Nanobody substitutions against an Aeromonas WYL domain-containing protein

Target, a WYL domain-containing protein from Aeromonas: MVGVSEGRLQAYPLSHIALVELSQQTFTRDALIQRQIDTDPTLWRSGMIEVLLKASAAIAINFQHRPLLPEQEIVKTLDDGSLLLSSRVLDANQILPVIKSWMPGLTVISPGFIHEQIVRDLRHLLTLMSQAPP

Starting nanobody (VHH), numbered sequentially rather than by an antibody scheme: QVQLVESGGGLVQAGGSLRLSCAASGSISGDSKRGWYRQAPGKQRELVATITDDGLIKYADSVKGRFTISRDNAKNTVYLQMNSLKPEDTAVYYCRHKLVRYGILNSYWGQGTQVTVSS

Computed backbone of the complex, before any changes:
């Protein structure tokens, strides 16, 4: 009979480690891209997607200690301790890993096409997870 | 839509002072963060100062103690008082108005105003 402790130990996902490693690689590439953007006024004045996010009170301190989003700014601290955050990106893919890393505490309010992309991805995942193995 | 008009730039001797103004017109109600940025030719855009609706102020280390950001909500205007100017402060200065209305975030930029500090 296989012990449950062996299964738990071996089944512990490395997903948090993989997400941190992927986020660090994405952050390094994004930092290089951000430096190029900041040098070019045609990009930083008008070529960016403005993203409004909400960080729940439970995770707010993580965003207050350091920026975790491209061009992160705190727009307002809400009365319940949650944050309205802004981020500026060229592409939704610059922000999606961070949103997924902090789910469900970090949500996109706008723009609508990013919000809808996240919702669509979550519905697809739920569908896949609800299906019985063949 | 929000329109931003900067004024107050110019040529000044080192050690001198200038006061920049950024007047906002149009629909400006909502949560906002306003500020000043600058860029010298070939350099990266640099944050200078920001002020939020609830009065939180931040400065770049390079300008602390010399520059003061303030606002006049009745005139929908943000100011940057620049004292003890150095040649290194030479740049185009841009005001920015970041506005949240109806769950939508918009960032507005002024046209820029040149500040030149001669030695």
């Amino acid at each position: 009979m296989v012990g449950v402790s062996e299964g738990r130990l071996q089944a512990y996902p490395l997903s948090h480690i993989a997400l941190v490693e992927l986020s660090q690689q994405t952050f390094t590439r994004d930092a290089l891209i951000q430096r190029q953007i900041d040098t070019d006024p045609t990009l930083w004045r008008s070529g960016m997607i403005e993203v409004l996010l909400k960080a729940s009170a439970a995770i707010a301190i993580n965003f207050q200690h350091r920026p975790l989003l491209p061009e992160q700014e705190i727009v307002k601290t809400l009365d319940d301790g949650s944050l309205l955050l802004s981020s500026r990106v060229l592409d939704a893919n610059q922000i999606l890993p961070v949103i997924k890393s902090w789910m469900p505490g970090l949500t996109v309010i706008s723009p609508g096409f990013i919000h809808e992309q996240i919702v669509r991805d979550l519905r697809h995942l739920l569908t896949l997870m609800s299906q019985a193995p063949p | 839509q929000v329109q931003l008009v900067e004024s107050g730039g110019g040529l000044v001797q080192a050690g001198g002072s200038l006061r920049l103004s950024c007047a906002a017109s149009g629909s400006i109600s909502g949560d906002s963060k306003r500020g000043w940025y600058r860029q010298a030719p070939g350099k990266q855009r640099e944050l200078v100062a920001t002020i939020t609706d609830d009065g939180l102020i931040k400065y770049a280390d390079s300008v602390k103690g010399r520059f003061t950001i303030s606002r006049d909500n009745a005139k929908n205007t943000v100011y940057l008082q620049m004292n003890s100017l150095k040649p290194e402060d030479t740049a185009v200065y841009y005001c920015r108005h970041k506005l949240v209305r109806y769950g939508i975030l918009n960032s507005y930029w002024g046209q820029g105003t040149q500040v030149t500090v001669s030695s």

All structures and outcomes here are computed predictions, with no experimental test behind them.

1. What happens when R96Y and V100P are made together in the nanobody's CDR3? Arg96 forms a salt bridge with target Glu73 while sitting near the like charge of target Arg88, and Val100 rests against target Leu52. The variant scores far below the starting design, which remains the current lead. It has no reliable modelled position on the target, so its new contacts are unknown. Tyrosine removes a positive charge and proline restricts the loop's backbone, and either could be responsible.

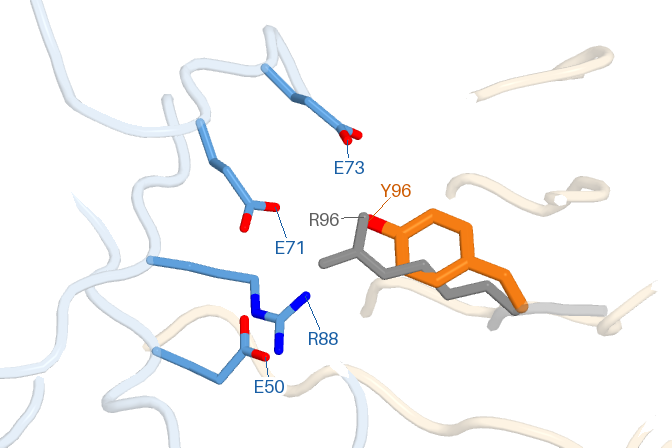
R96Y is shown near target Glu50, Glu71, Glu73 and Arg88, with the variant overlaid on the earlier design's pose, the old side chain gray, the new one orange and target residues blue. Throughout, dashed lines are the polar contacts of just the one model drawn; some don't hold up in repeat predictions, and the text doesn't count them.

2. How does the design respond to L105K, given that Leu105 in CDR3 lies against target Glu50, Leu52 and Ser86? Predicted affinity falls sharply, and leucine stays. No binding arrangement is predicted with confidence. Although lysine could in principle pair with target Glu50, a flexible chain with a charged tip probably fits less well than a branched hydrocarbon beside the nonpolar target Leu52.

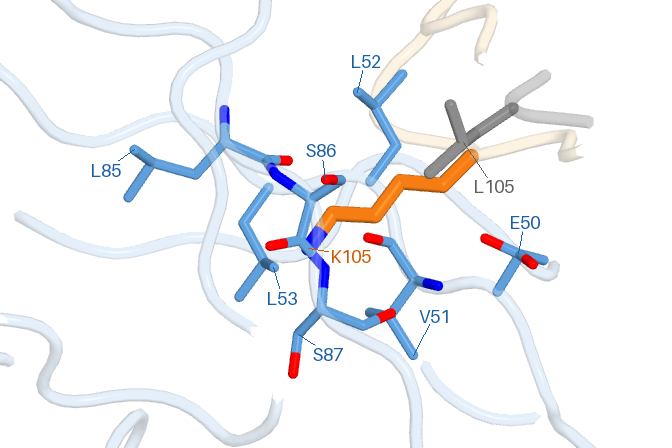
L105K is overlaid on the earlier design's pose, among target residues including Glu50, Leu52 and Ser86.

3. What is the effect of pairing R96Y with S107D, also in CDR3? Arg96 makes its salt bridge to target Glu73, and Ser107 touches target Glu50. The result is a large predicted loss, and neither substitution is kept. The complex is too uncertain for contacts to be read. The pair removes a positive charge and adds a negative one beside target glutamates, which plausibly causes repulsion, but the share of each substitution is unknown.

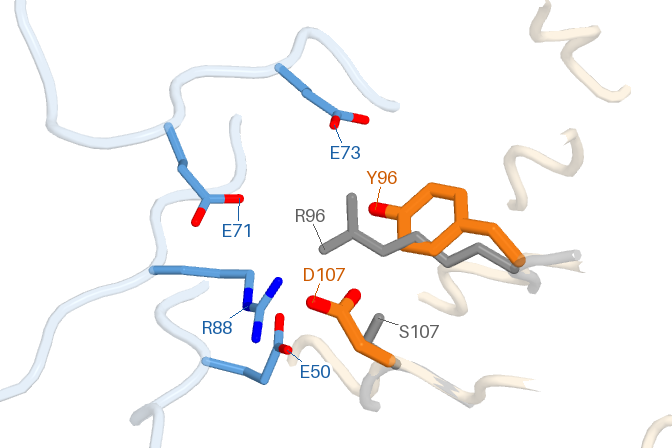
R96Y and S107D are superimposed on the earlier design's pose, with target Glu50, Glu71, Glu73 and Arg88.

4. Where does L105S leave the design, with a small polar residue replacing the CDR3 leucine that contacts target Glu50, Leu52 and Ser86? Predicted binding is greatly reduced, so the starting design is still the current lead. The variant cannot be placed on the target with confidence. Serine is uncharged, which suggests that losing leucine's nonpolar bulk is costly even when no charge is introduced.

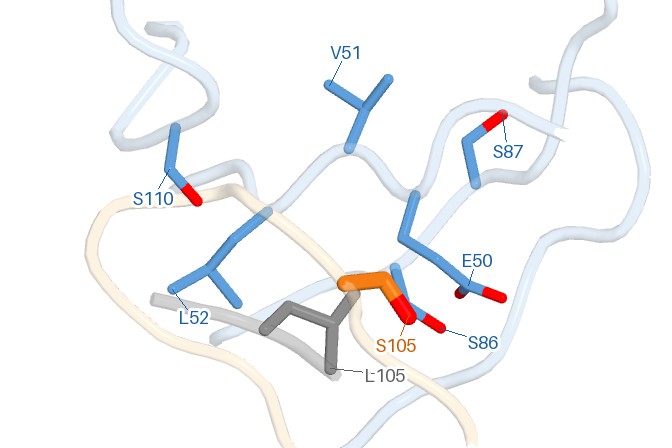
L105S is placed on the earlier design's pose, near target residues including Glu50, Leu52, Ser86 and Ser110.

5. What does L105F do, putting an aromatic ring where the nanobody's Leu105 meets target Glu50, Leu52 and Ser86? This variant scores far below the current lead and is set aside. Again, no dependable complex emerges. Phenylalanine is hydrophobic, but it is larger and flatter than leucine. Taken with the lysine and serine results, this suggests that the position depends on leucine's size and shape as well as its nonpolar character.

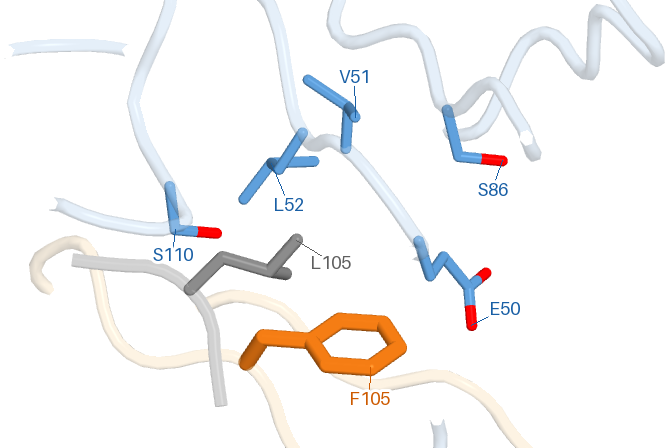
L105F appears with target Glu50, Val51, Leu52, Ser86 and Ser110.

6. What follows from Y108K, at a CDR3 tyrosine that has no consistent contact with the target? Predicted affinity rises, and the variant becomes the current lead. Lys108 makes no lasting contact either. Elsewhere, the nanobody's Val100 gains packing against target Val75, while hydrogen bonds are lost from framework Tyr37 to target Glu73 and from the backbone of CDR3 Gly103 to target Ser110. These changes do not clearly explain the gain. An indirect effect on loop shape or overall charge is possible.

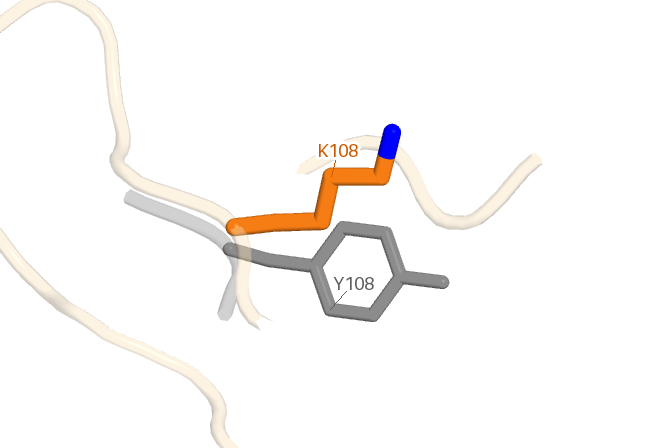
Y108K is shown with no target residue close enough to draw.

7. How do R96Y and V100M fare in a nanobody that now carries Lys108? Here its Arg96 forms salt bridges with target Glu50 and Glu73, still near target Arg88, and its Val100 touches target Leu52 and Val75. The pair brings a large predicted loss and is dropped. No trustworthy placement is found. Every variant containing Tyr96 has fallen steeply, which casts suspicion on it, but it is never tested alone and the longer methionine may also fit poorly.

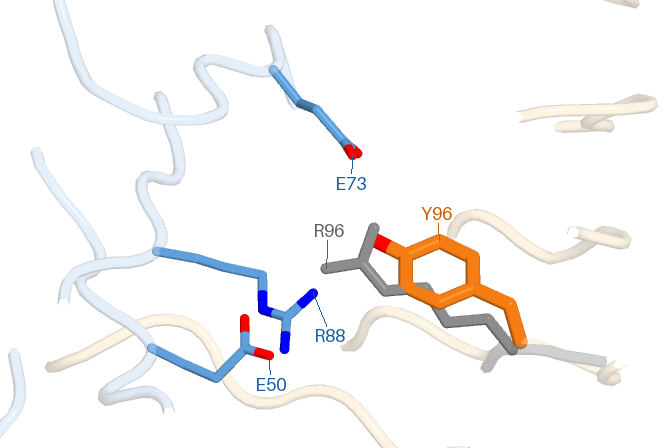
R96Y is overlaid on the earlier design's pose beside target Glu50, Glu73 and Arg88.

8. What comes of K33Q, which puts a neutral amide in place of a CDR1 lysine that forms a salt bridge with target Glu73? Predicted binding is improved, and K33Q joins Y108K in the current lead. Gln33 hydrogen-bonds to target Glu73 and the backbone of target Ile74, and it lies against target Val75. The nanobody's Tyr37 regains its hydrogen bond to target Glu73 and packs there too, while Leu56 in CDR2 meets target Ile74. In exchange, CDR3 gives up the contacts of Arg96 with target Glu73, Val100 with target Val75 and Ser107 with target Glu50. An amide can both donate and accept hydrogen bonds, which probably suits this target strand better than lysine's charged tip.

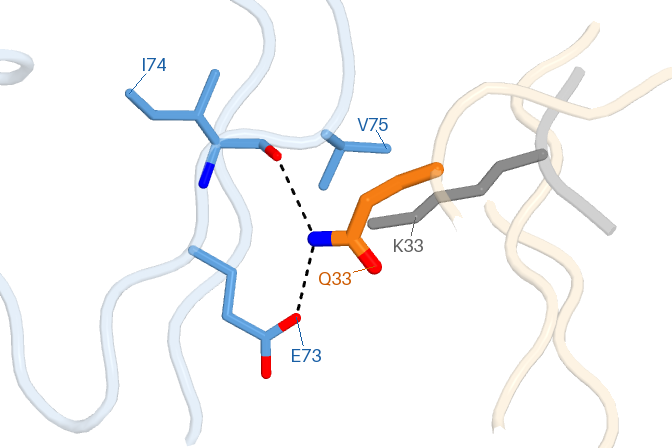
K33Q is shown with target Glu73, Ile74 and Val75.

9. What is the result of combining S32D in CDR1 with K58R in CDR2? Ser32 sits against target Val75 and Lys76, and Lys58 hydrogen-bonds to the backbone of Gln64 in a target helix. The combination scores below the current lead and is not carried forward. Asp32 only grazes target Val75, while Arg58 keeps the backbone hydrogen bond. Either the reduced packing at position 32 or the bulkier arginine could account for the drop.

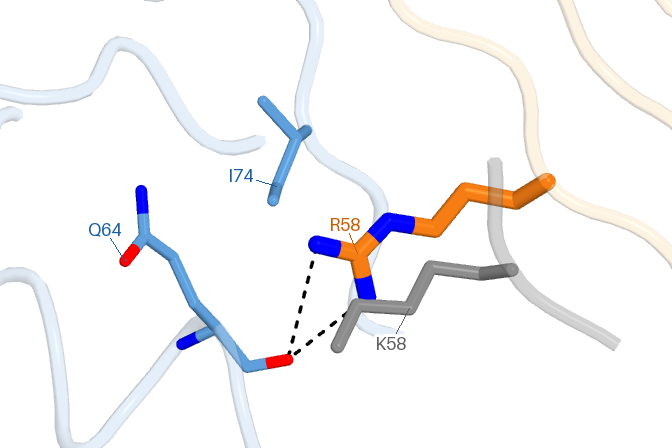
K58R is drawn with target Gln64 and Ile74.

10. What does K58R do alone, replacing the CDR2 lysine that hydrogen-bonds to the backbone of target Gln64? Predicted affinity falls, and Lys58 stays. Arg58 retains the bond and also presses against target Gln64, but the nanobody shifts on the target. Its framework Arg45 loses a salt bridge to target Glu71 and moves away from target Arg88. The broad guanidinium group may be harder to accommodate than lysine's amine, which could also explain the previous trial.

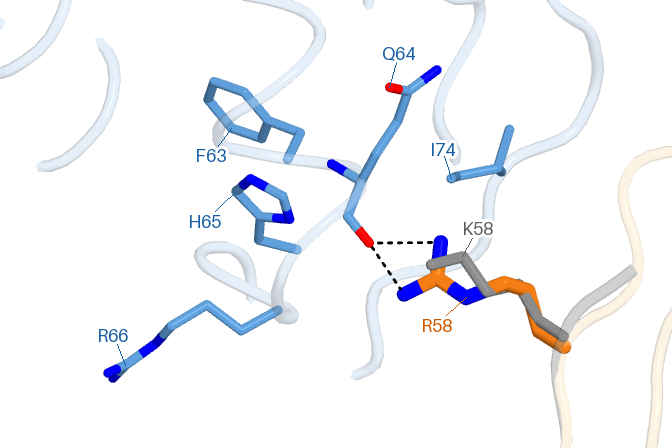
K58R is shown with target Phe63, Gln64, His65, Arg66 and Ile74.

11. How does S32D fare alongside D54S? In CDR1, Ser32 contacts target Val75 and Lys76, while Asp54 in CDR2 just brushes target Thr77. This is a predicted gain, and both substitutions enter the current lead. Asp32 lies against target Lys76 and forms a salt bridge with it, and Ser54 remains at the fringe of target Thr77. Framework Arg45 again parts from target Glu71 and Arg88, so that change alone is unlikely to explain the loss in trial 10. The new charge pair is a plausible reason for the gain, perhaps helped by removing a nearby negative charge. However, Asp32 makes no such bridge in trial 9, and neither substitution is tested alone.

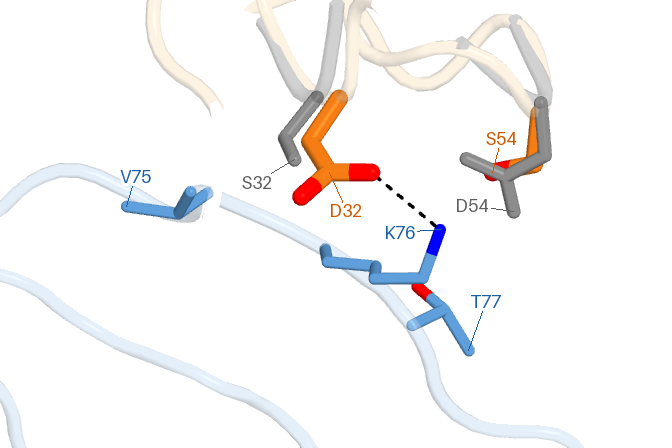
S32D and D54S appear with target Val75, Lys76 and Thr77.

12. What happens with T50G, at a CDR2 threonine that makes only glancing contact with target Glu73? Predicted binding is strongly reduced, and threonine is retained. Gly50 has no persistent target contact, the nanobody changes position, and its Gln33 loses the hydrogen bond to the backbone of target Ile74. The beta-branched threonine probably supports the local structure that presents neighboring side chains, a job that flexible glycine would do poorly.

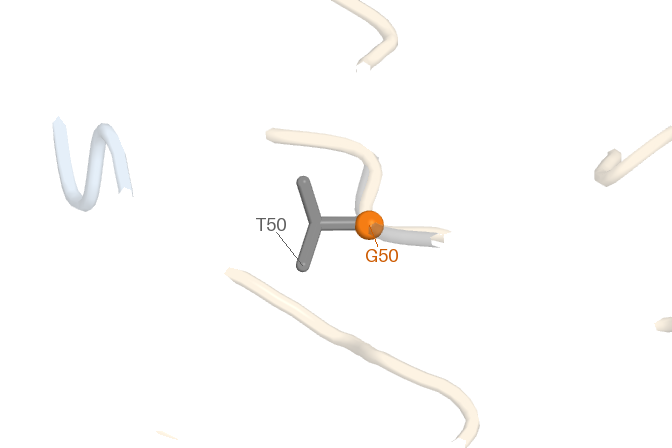
T50G is shown with the old binder superimposed on the new pose and no target residue near enough to draw.

13. How does R96I affect the design, now that Arg96 in CDR3 forms salt bridges with target Asp40 and Glu50? The variant scores below the current lead and is discarded. Ile96 makes only faint contact with target Glu73. Elsewhere in the nanobody, Leu105 gains packing with target Leu52, Ser107 hydrogen-bonds to target Glu50, and Arg45 approaches the like charge of target Arg88. The added contacts apparently cannot make up for losing a long, positive side chain in an acidic region.

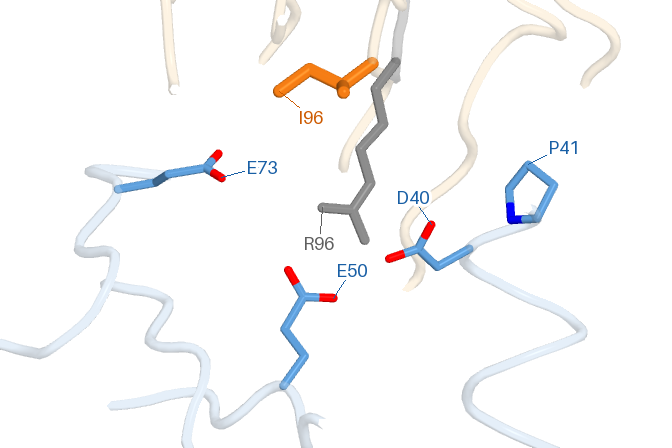
R96I is drawn with target Asp40, Pro41, Glu50 and Glu73.

14. What about R96G, which removes the CDR3 side chain that pairs with target Asp40 and Glu50? Predicted affinity falls steeply, and Arg96 remains. Gly96 holds no stable contact. The nanobody's Arg45, Leu105 and Ser107 change as they do with isoleucine, but here the binder also shifts and its Gly103 loses a backbone hydrogen bond to target Ser110, which the current lead has recovered. Since this loss exceeds that of R96I, side-chain bulk or backbone stiffness probably matters in addition to charge.

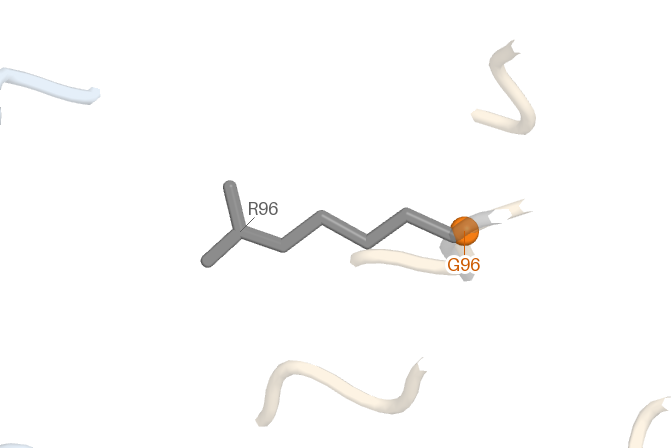
R96G is shown with the old binder overlaid on the new pose and no target residue within drawing range.

15. What do D53W and S54N do together in CDR2? Asp53 forms a salt bridge with target Lys76, and Ser54 scarcely reaches target Thr77. A large predicted loss follows, and neither is adopted. The modelled complex is too uncertain to assign contacts. Replacing a charge partner of target Lys76 with a bulky indole is the likelier cause, although a contribution from Asn54 cannot be excluded.

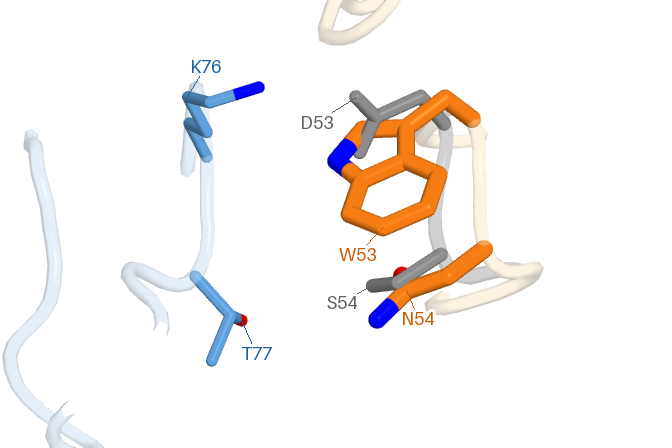
D53W and S54N are overlaid on the earlier design's pose, next to target Lys76 and Thr77.

16. What is the outcome of G103P, at a CDR3 glycine whose backbone hydrogen-bonds to target Ser110? The variant scores far below the current lead, so glycine is kept. No binding position is predicted with confidence. Proline lacks a backbone NH and cannot adopt many conformations open to glycine, so it may disrupt the hydrogen bond, the turn of the loop or both.

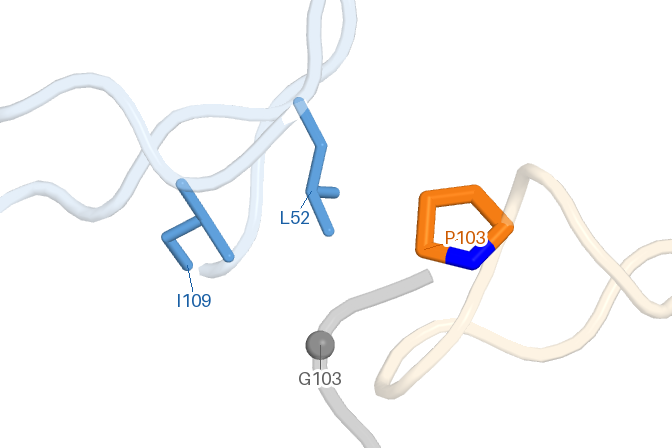
G103P is superimposed on the earlier design's pose, with target Leu52 and Ile109.

The best design overall comes from trial 11 and carries S32D, K33Q, D54S and Y108K. It scores far above the starting nanobody, and its interface is predicted with confidence.

Final sequence: QVQLVESGGGLVQAGGSLRLSCAASGSISGDDQRGWYRQAPGKQRELVATITDSGLIKYADSVKGRFTISRDNAKNTVYLQMNSLKPEDTAVYYCRHKLVRYGILNSKWGQGTQVTVSS

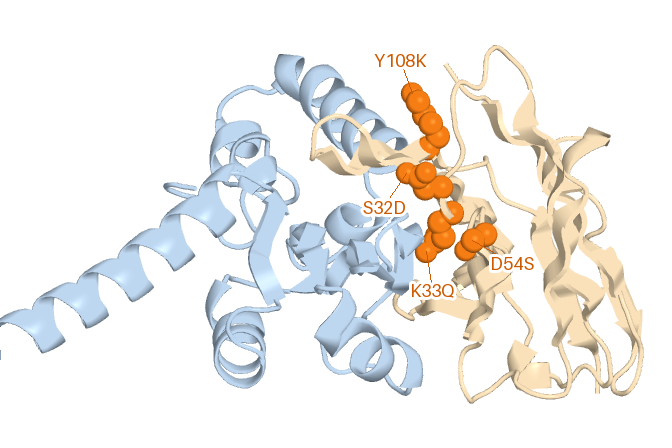
The whole final complex is shown with the target pale blue, the binder pale orange and the side chains that differ from the start as orange spheres.

Against this target, the predictions favor a binder that covers the strand from Glu73 to Lys76 with complementary chemistry. On the nanobody, this means an amide at position 33 to hydrogen-bond with target Glu73 and the Ile74 backbone, and Tyr37 to engage the same glutamate. In the final model, acidic Asp32 and Asp53 pair with target Lys76, Leu47 packs against target Glu73, and Thr52 and Leu56 cover target Ile74. Lysine is preferred to arginine at position 58, facing target Gln64.

In CDR3, the predictions favor long, positive side chains facing the target's acidic residues, with Arg96 reaching target Asp40 and Glu50, and Lys98 reaching target Glu50 and Glu73. Branched nonpolar residues supply the packing, Val100 against target Leu52 and Leu84, and Leu105 against target Glu50. The backbone of Gly103 bonds to target Ser110, and Ser107 bonds to the backbone of target Thr39. The nanobody's Thr50 and Lys108 are also favored despite having little direct contact.

The predictions argue against removing the nanobody's Arg96, changing Leu105 to a charged, small or aromatic residue, and placing glycine at position 50 or proline at 103. Proline or methionine at 100, aspartate at 107, tryptophan at 53 and asparagine at 54 also call for caution, though each is seen only alongside another substitution.